# Shaping a nanobody against an Asticcacaulis toxin

The target is a toxin from Asticcacaulis, or possibly one domain of it. The site is a largely helical surface that mixes aromatic, aliphatic and polar side chains.

Target sequence: MATYSLTADADRDLTAIYFYTFDSFGENQADLYTNRMISAFELLAQMPFSGRKVAHIHSDTRSFPHESHVIYYEVVDSDVVIIRILHHAQDPLRQFK

Starting nanobody: EVQLVESGGGTVQPGGSLRLSCEVSGTNFILYAAGWDRQAPGKQRELVATIGMFGATSYADSVKGRFAISRDKDKNTVYLEMNNLKPEDTAVYYCDVEVLDPGSGTIEHSWGQGTQVTVSS

Structure prediction before any mutation:
């Protein structure tokens, strides 16, 4: 069964999203939004090549838009590694380094 | 505001295994991040393992492949499985957590009192 994992940076990205949503809209919305994001990770684990290659960031990195964010990930031995989760208005080149 | 209860320490022979537990209790908190530190006699406290809110793990180089951190969200409990223990793993192990108080919006850092792990023949 294909799996996913999060890097420390991706976990921190999702944590920041959770707290922003919690602060702005309450616990129920924070739970809903982050659960939908986790479902997107599960979908990527099932279909790892769904995202667009973004070679200008890194040769092995793919992007997958999801709601207000973009999921940046790699495929390693058929497993998905979530690298970053950035708001679609953020410059990924500034956030990766 | 929160209380941490560490358990699972003890004395084992080299090559042995132990499972540390850290139960976090209190009212109205969210367990933000968790980890384990250790301090050997005469040494500085060092970070051993961390686990993020969404399950990302990291480990000190000296324990990679031998230790595994995990958490049980339903019980607010953090575990450290320690395998193939070596004498250099002898230390007091501290549970290290960050918790959010949703009422105040503040994040607080707490440590436990520590549990002794001794690896000797």
């Amino acid at each position: 069964m294909a799996t996913y994992s999060l890097t420390a940076d991706a976990d921190r990205d999702l944590t920041a999203i959770y707290f922003y949503t919690f602060d702005s809209f309450g616990e129920n919305q924070a739970d809903l939004y982050t659960n939908r994001m986790i479902s997107a990770f599960e979908l990527l684990a099932q279909m790892p090549f769904s995202g667009r290659k973004v070679a200008h960031i890194h040769s092995d990195t793919r992007s997958f838009p999801h709601e207000s964010h973009v999921i940046y990930y790699e495929v390693v031995d058929s497993d998905v590694v979530i690298i970053r989760i950035l708001h679609h208005a953020q410059d990924p080149l500034r956030q990766f380094k | 505001e929160v209380q941490l209860v560490e358990s699972g320490g003890g004395t084992v022979q080299p090559g042995g295994s132990l499972r540390l537990s850290c139960e976090v209790s209190g009212t109205n908190f969210i367990l933000y991040a968790a980890g384990w530190d250790r301090q050997a006699p005469g040494k500085q406290r060092e970070l051993v393992a961390t686990i993020g809110m969404f399950g990302a793990t990291s480990y000190a180089d000296s324990v990679k492949g031998r230790f595994a951190i995990s958490r049980d969200k339903d019980k607010n409990t953090v575990y450290l499985e320690m395998n193939n223990l070596k004498p250099e793993d002898t230390a007091v192990y501290y549970c290290d957590v960050e918790v959010l108080d949703p009422g105040s919006g503040t994040i607080e850092h707490s440590w436990g009192q520590g549990t002794q792990v001794t690896v000797s023949s």

All structures and binding effects here come from computation, and none has been measured in the laboratory. Residues are numbered sequentially along each chain, without an antibody numbering scheme. Each variant is built on and compared with the reference, the best design so far.

## CDR2 and the flanking loops

What happens if we change the binder's isoleucine 30 to phenylalanine, phenylalanine 54 to leucine and proline 102 to lysine? Predicted affinity decreases sharply, and the complex cannot be modelled reliably. In the reference, Ile30 (CDR1) and Pro102 (CDR3) touch the target's Phe22, while Phe54 (CDR2) nestles among its Leu14, Thr15, Tyr18, Thr34 and Ile38. Leucine may underfill that space, but the three changes cannot be separated.

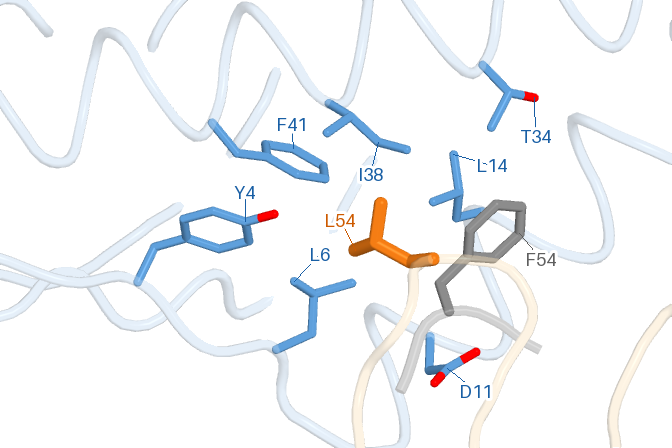
Phenylalanine 54 to leucine near Leu14, Thr34 and Ile38, with the old side chain gray, the new one orange and target residues blue. Throughout, dashed lines are the polar contacts of just the one model drawn; a bond that most other predictions lack is treated as absent in the text.

How does glycine 52 to asparagine fare in CDR2? The predicted effect is strongly negative, leaving no dependable binding arrangement. Gly52 only grazes the target's Asp11, but binder residues 53 to 56 hydrogen-bond to that aspartate through their backbone. A side chain here may crowd or bend the loop.

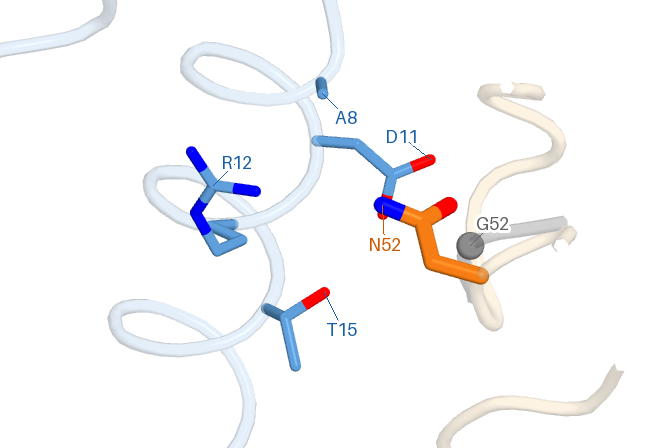
Glycine 52 to asparagine, overlaid on the reference pose near the target's Asp11 and Thr15.

What about isoleucine 30 to tryptophan, phenylalanine 54 to lysine and glycine 55 to lysine? Predicted affinity falls steeply, with no trustworthy pose. Lysines might seem suited to the target's acidic Asp11, but the reference holds it with backbone, and Lys54 would bring charge into a largely nonpolar pocket. The other changes may contribute too.

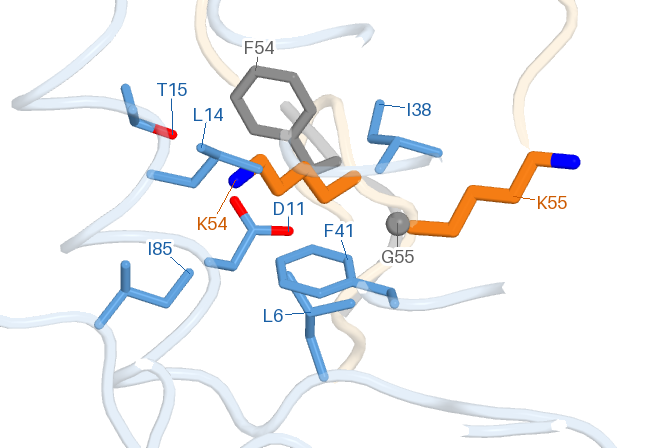
Lysines replacing Phe54 and Gly55, overlaid on the reference pose near the target's Asp11, Leu14 and Ile38.

Suppose we change isoleucine 30 to arginine and, in CDR3, histidine 109 to arginine? The predicted effect is about neutral. Arg30 gives up the target's Phe22 for a hydrogen bond to Tyr18 and salt bridges with Glu27 and Asp31, while position 109 stays off the interface. Nearby packing shifts, with Phe54 losing the target's Tyr18, so gains and losses may cancel.

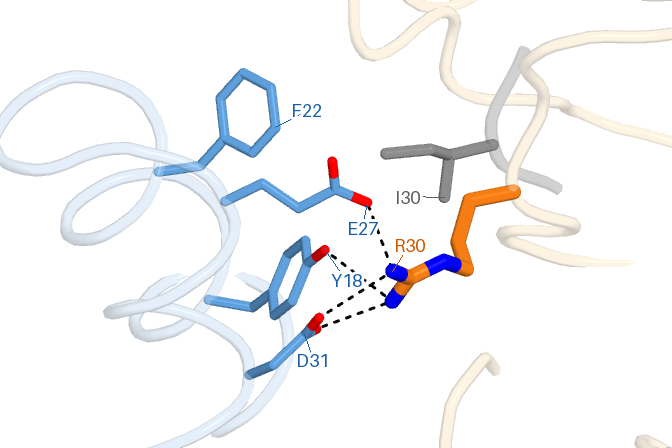
Isoleucine 30 to arginine beside the target's Tyr18, Phe22, Glu27 and Asp31.

Where do tyrosine 32 to leucine and methionine 53 to glutamate take us? To a large decrease in predicted affinity and an uncertain pose. Both original residues lie against the target's Thr15 and Phe19, and Met53 also meets Tyr18. Plausibly, leucine covers less of this surface, while glutamate is costly to bury near the target's Asp11.

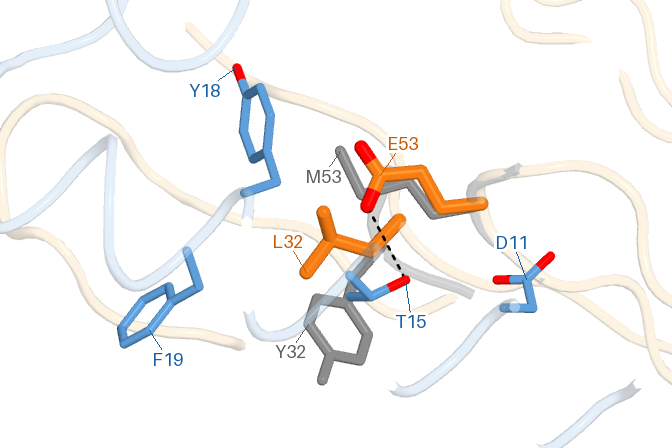
Tyrosine 32 to leucine and methionine 53 to glutamate near the target's Asp11, Thr15, Tyr18 and Phe19.

What does glycine 52 to lysine do? Its predicted effect is strongly negative, and the binder finds no convincing placement. Even a charge complementary to the target's Asp11 fails to help, suggesting a problem of space or backbone shape.

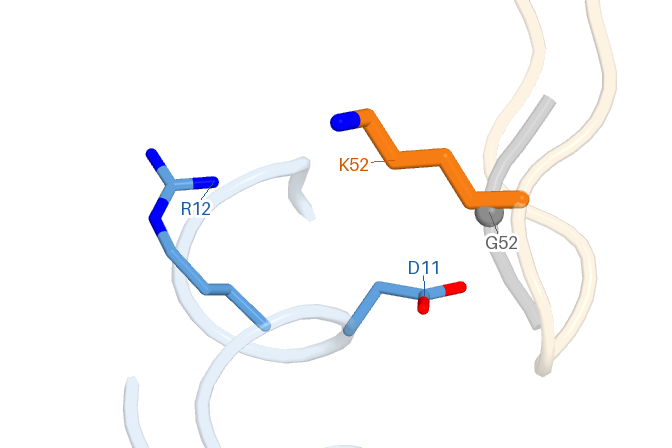
Glycine 52 to lysine near the target's Asp11 and Arg12.

And glycine 52 to asparagine together with alanine 56 to lysine? Predicted affinity again drops a long way, without a reliable pose. Ala56 normally sits against the target's Leu6 and Asp11. Since Asn52 is already damaging alone, we learn only that Lys56 does not rescue it.

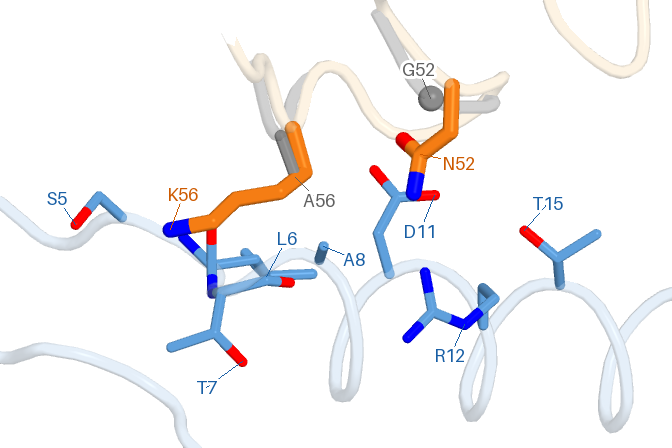
Glycine 52 to asparagine and alanine 56 to lysine, overlaid on the reference pose near the target's Leu6 and Asp11.

What follows from isoleucine 30 to valine, glycine 52 to glutamate and leucine 100 to asparagine? Predicted affinity decreases, and the pose is unresolved. Val30 and Asn100 offer less nonpolar surface to the target's Phe22 and Phe19, respectively, and Glu52 puts an acid near its Asp11. Any of these could be responsible.

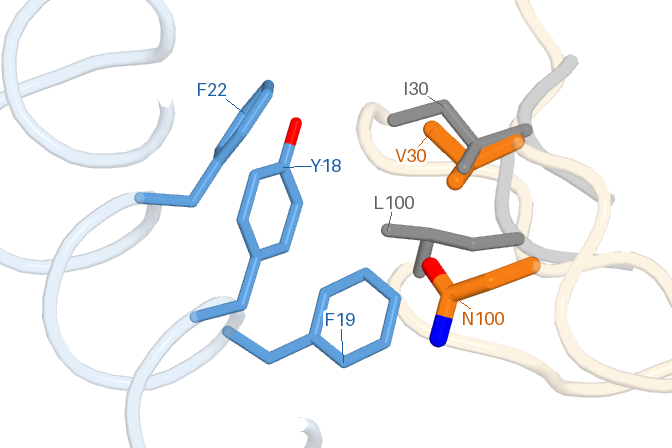
Isoleucine 30 to valine and leucine 100 to asparagine near the target's Tyr18, Phe19 and Phe22.

How does CDR2 respond to methionine 53 to tryptophan, phenylalanine 54 to arginine and alanine 56 to glutamate? The predicted effect is heavily negative, with no credible complex. All three positions bond to the target's Asp11 through their backbone in the reference, and the added bulk and charge probably disturb that close fit.

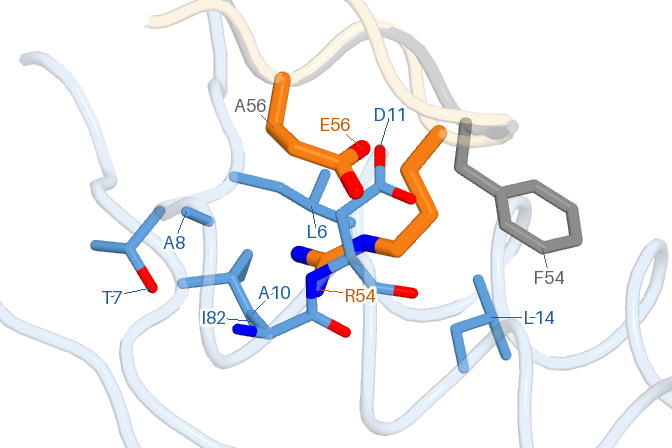
Phenylalanine 54 to arginine and alanine 56 to glutamate, overlaid on the reference pose near the target's Leu6, Asp11 and Leu14.

## CDR3 and the rim of the site

What if CDR3 takes leucine 100 to arginine and isoleucine 107 to alanine? Predicted affinity increases greatly, and this variant becomes the reference. Arg100 keeps leucine's contact with the target's Phe19 and adds a salt bridge to Asp23, as suits a long chain with a charged tip. Position 107 has no steady contact before or after, so arginine is the likelier cause, though it is not tested alone.

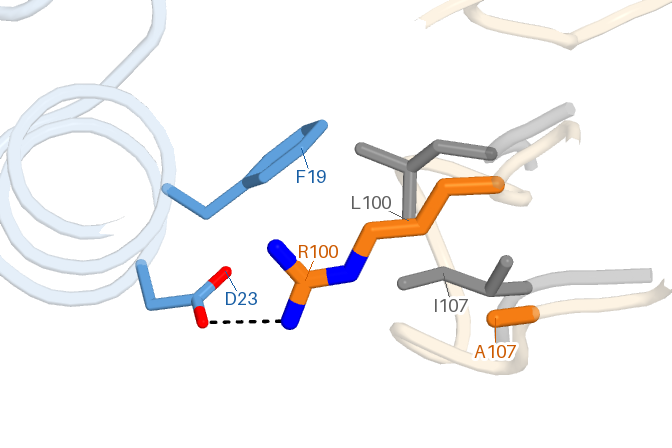
Leucine 100 to arginine and isoleucine 107 to alanine, with the target's Phe19 and Asp23.

How do tyrosine 32 to asparagine and glycine 55 to serine compare? The predicted effect is negative. Ser55 preserves the backbone bond to the target's Asp11, but Asn32 retains only Phe19 and loses Thr15. The smaller side chain may cover too little of the helix, although serine could also carry a cost.

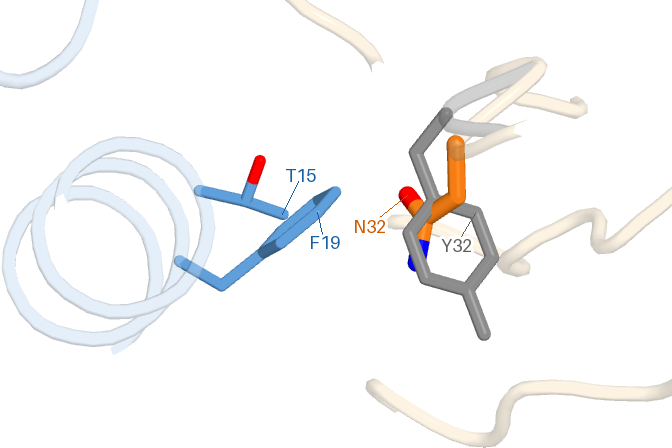
Tyrosine 32 to asparagine beside the target's Thr15 and Phe19.

What comes of serine 58 to threonine, at the edge of CDR2? The predicted effect is positive, and Thr58 is carried forward. Serine makes no lasting contact, whereas threonine brushes the target's Ala8. Its extra methyl group may add packing or steady the backbone; so light a touch hardly explains the gain.

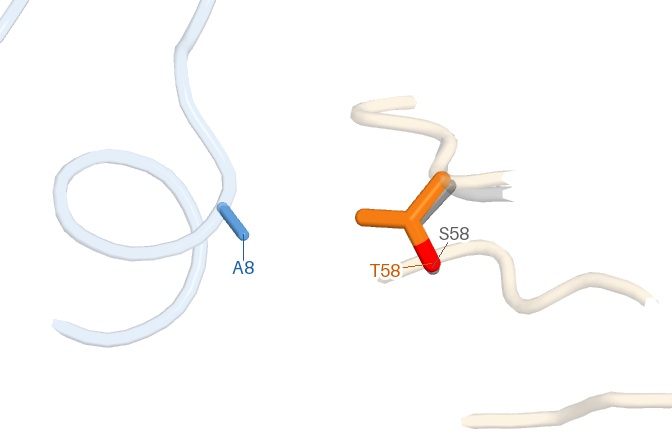
Serine 58 to threonine near the target's Ala8.

What happens with glycine 52 to valine and arginine 100 to lysine? Predicted affinity decreases markedly, and no pose can be trusted. Lysine could in principle still pair with the target's Asp23. Given the other results at position 52, valine is the stronger suspect, so Lys100 cannot be judged.

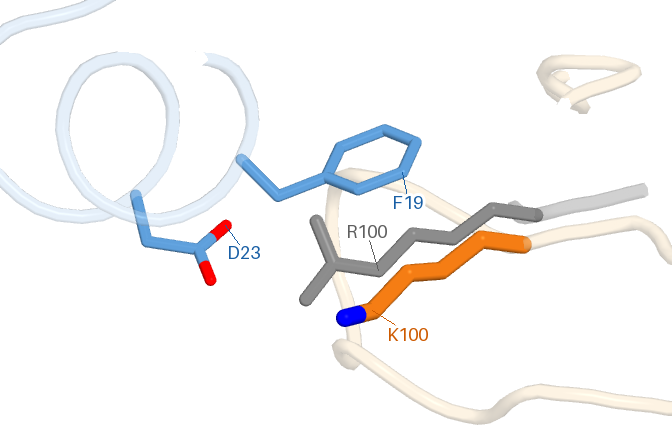
Arginine 100 to lysine near the target's Phe19 and Asp23.

What about proline 102 to arginine, alanine 107 to tyrosine and glutamate 108 to isoleucine? Predicted affinity increases, and all three enter the reference. Arg102 keeps the target's Phe22 and adds a salt bridge to Glu27. Tyr107 reaches the target's Phe19, which Met53 now leaves, and position 108 remains away from the interface. The charge pair and the aromatic contact are both plausible contributors.

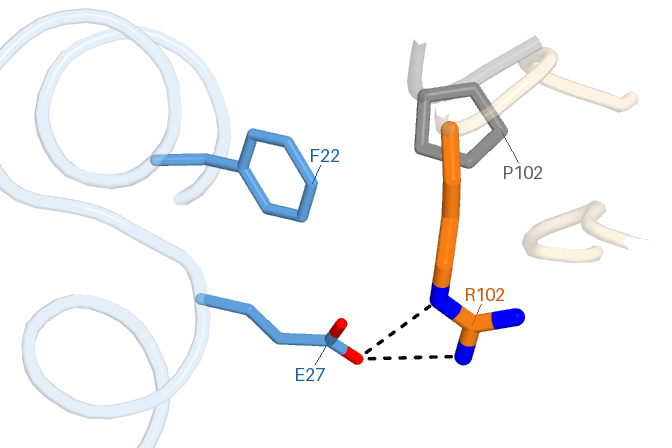
Proline 102 to arginine beside the target's Phe22 and Glu27.

## CDR1, CDR3 and the CDR2 pocket

Where do alanine 33 to glutamate and serine 104 to threonine leave us? Predicted affinity is essentially unchanged, so neither is kept. Glu33 comes just within reach of the target's Arg12 without forming a salt bridge, and position 104 makes no steady contact either way.

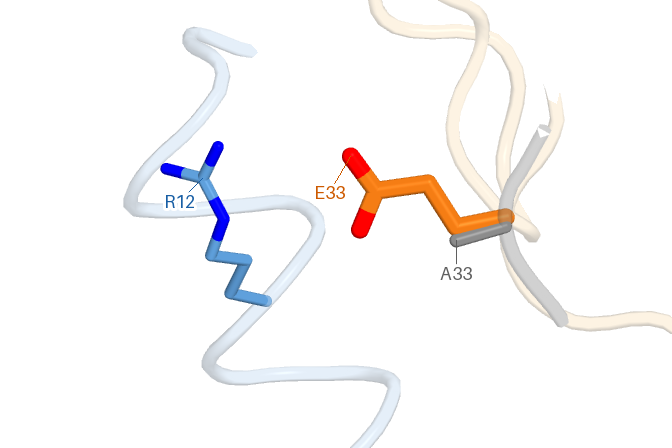
Alanine 33 to glutamate near the target's Arg12.

What does phenylalanine 54 to lysine do by itself? The predicted effect is strongly negative, and the pose becomes unreliable. The ring's contacts with the target's Leu14, Tyr18 and Ile38 apparently cannot be replaced by a flexible, charged chain. This agrees with the earlier variants that remove Phe54.

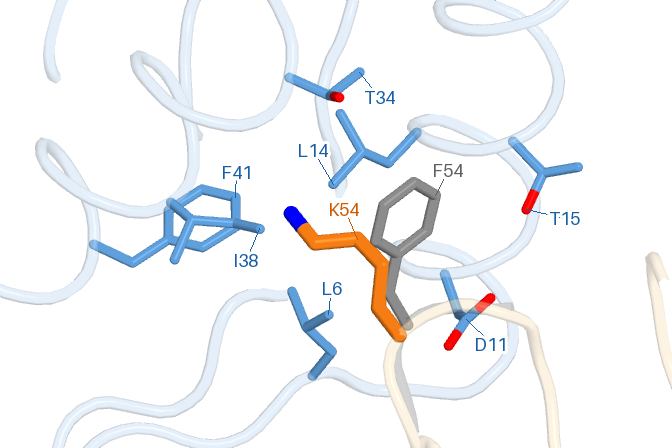
Phenylalanine 54 to lysine, overlaid on the reference pose near the target's Leu14, Thr34 and Ile38.

## What the target wants

The best design carries Thr58, Arg100, Arg102, Tyr107 and Ile108. Its modelled interface is confident, and its predicted affinity is far above that of the start.

Final nanobody: EVQLVESGGGTVQPGGSLRLSCEVSGTNFILYAAGWDRQAPGKQRELVATIGMFGATTYADSVKGRFAISRDKDKNTVYLEMNNLKPEDTAVYYCDVEVRDRGSGTYIHSWGQGTQVTVSS

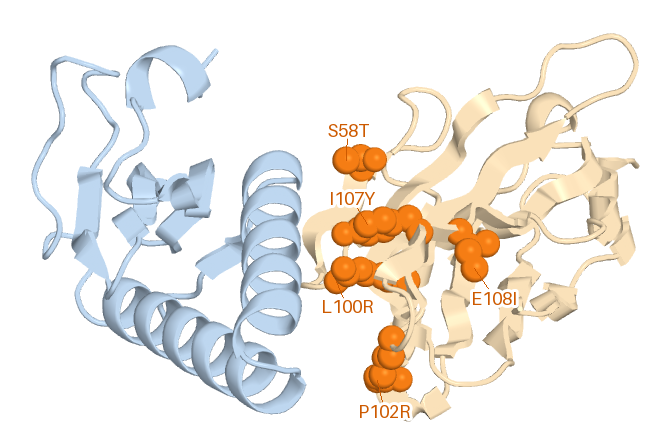
The final complex, with the target pale blue, the binder pale orange and side chains that differ from the start as orange spheres.

The predictions favor a CDR2 whose backbone at positions 53 to 56 grips the target's Asp11, with glycine at 52 and Phe54 in the pocket by the target's Leu14, Tyr18 and Ile38. Nonpolar Met53 and small Ala56 accompany this fit, and threonine is preferred to serine at 58.

Over the target's Thr15, Phe19 and Phe22, they favor aromatic or nonpolar cover from the binder's Ile30, Tyr32 and Tyr107. Arginines at 100 and 102 appear to suit the rim, lying against those phenylalanines while reaching the target's Asp23 and Glu27.

They argue against side chains at 52, charge at 54 and, less certainly, a smaller residue at 32. New salt bridges seem most useful where the existing packing survives.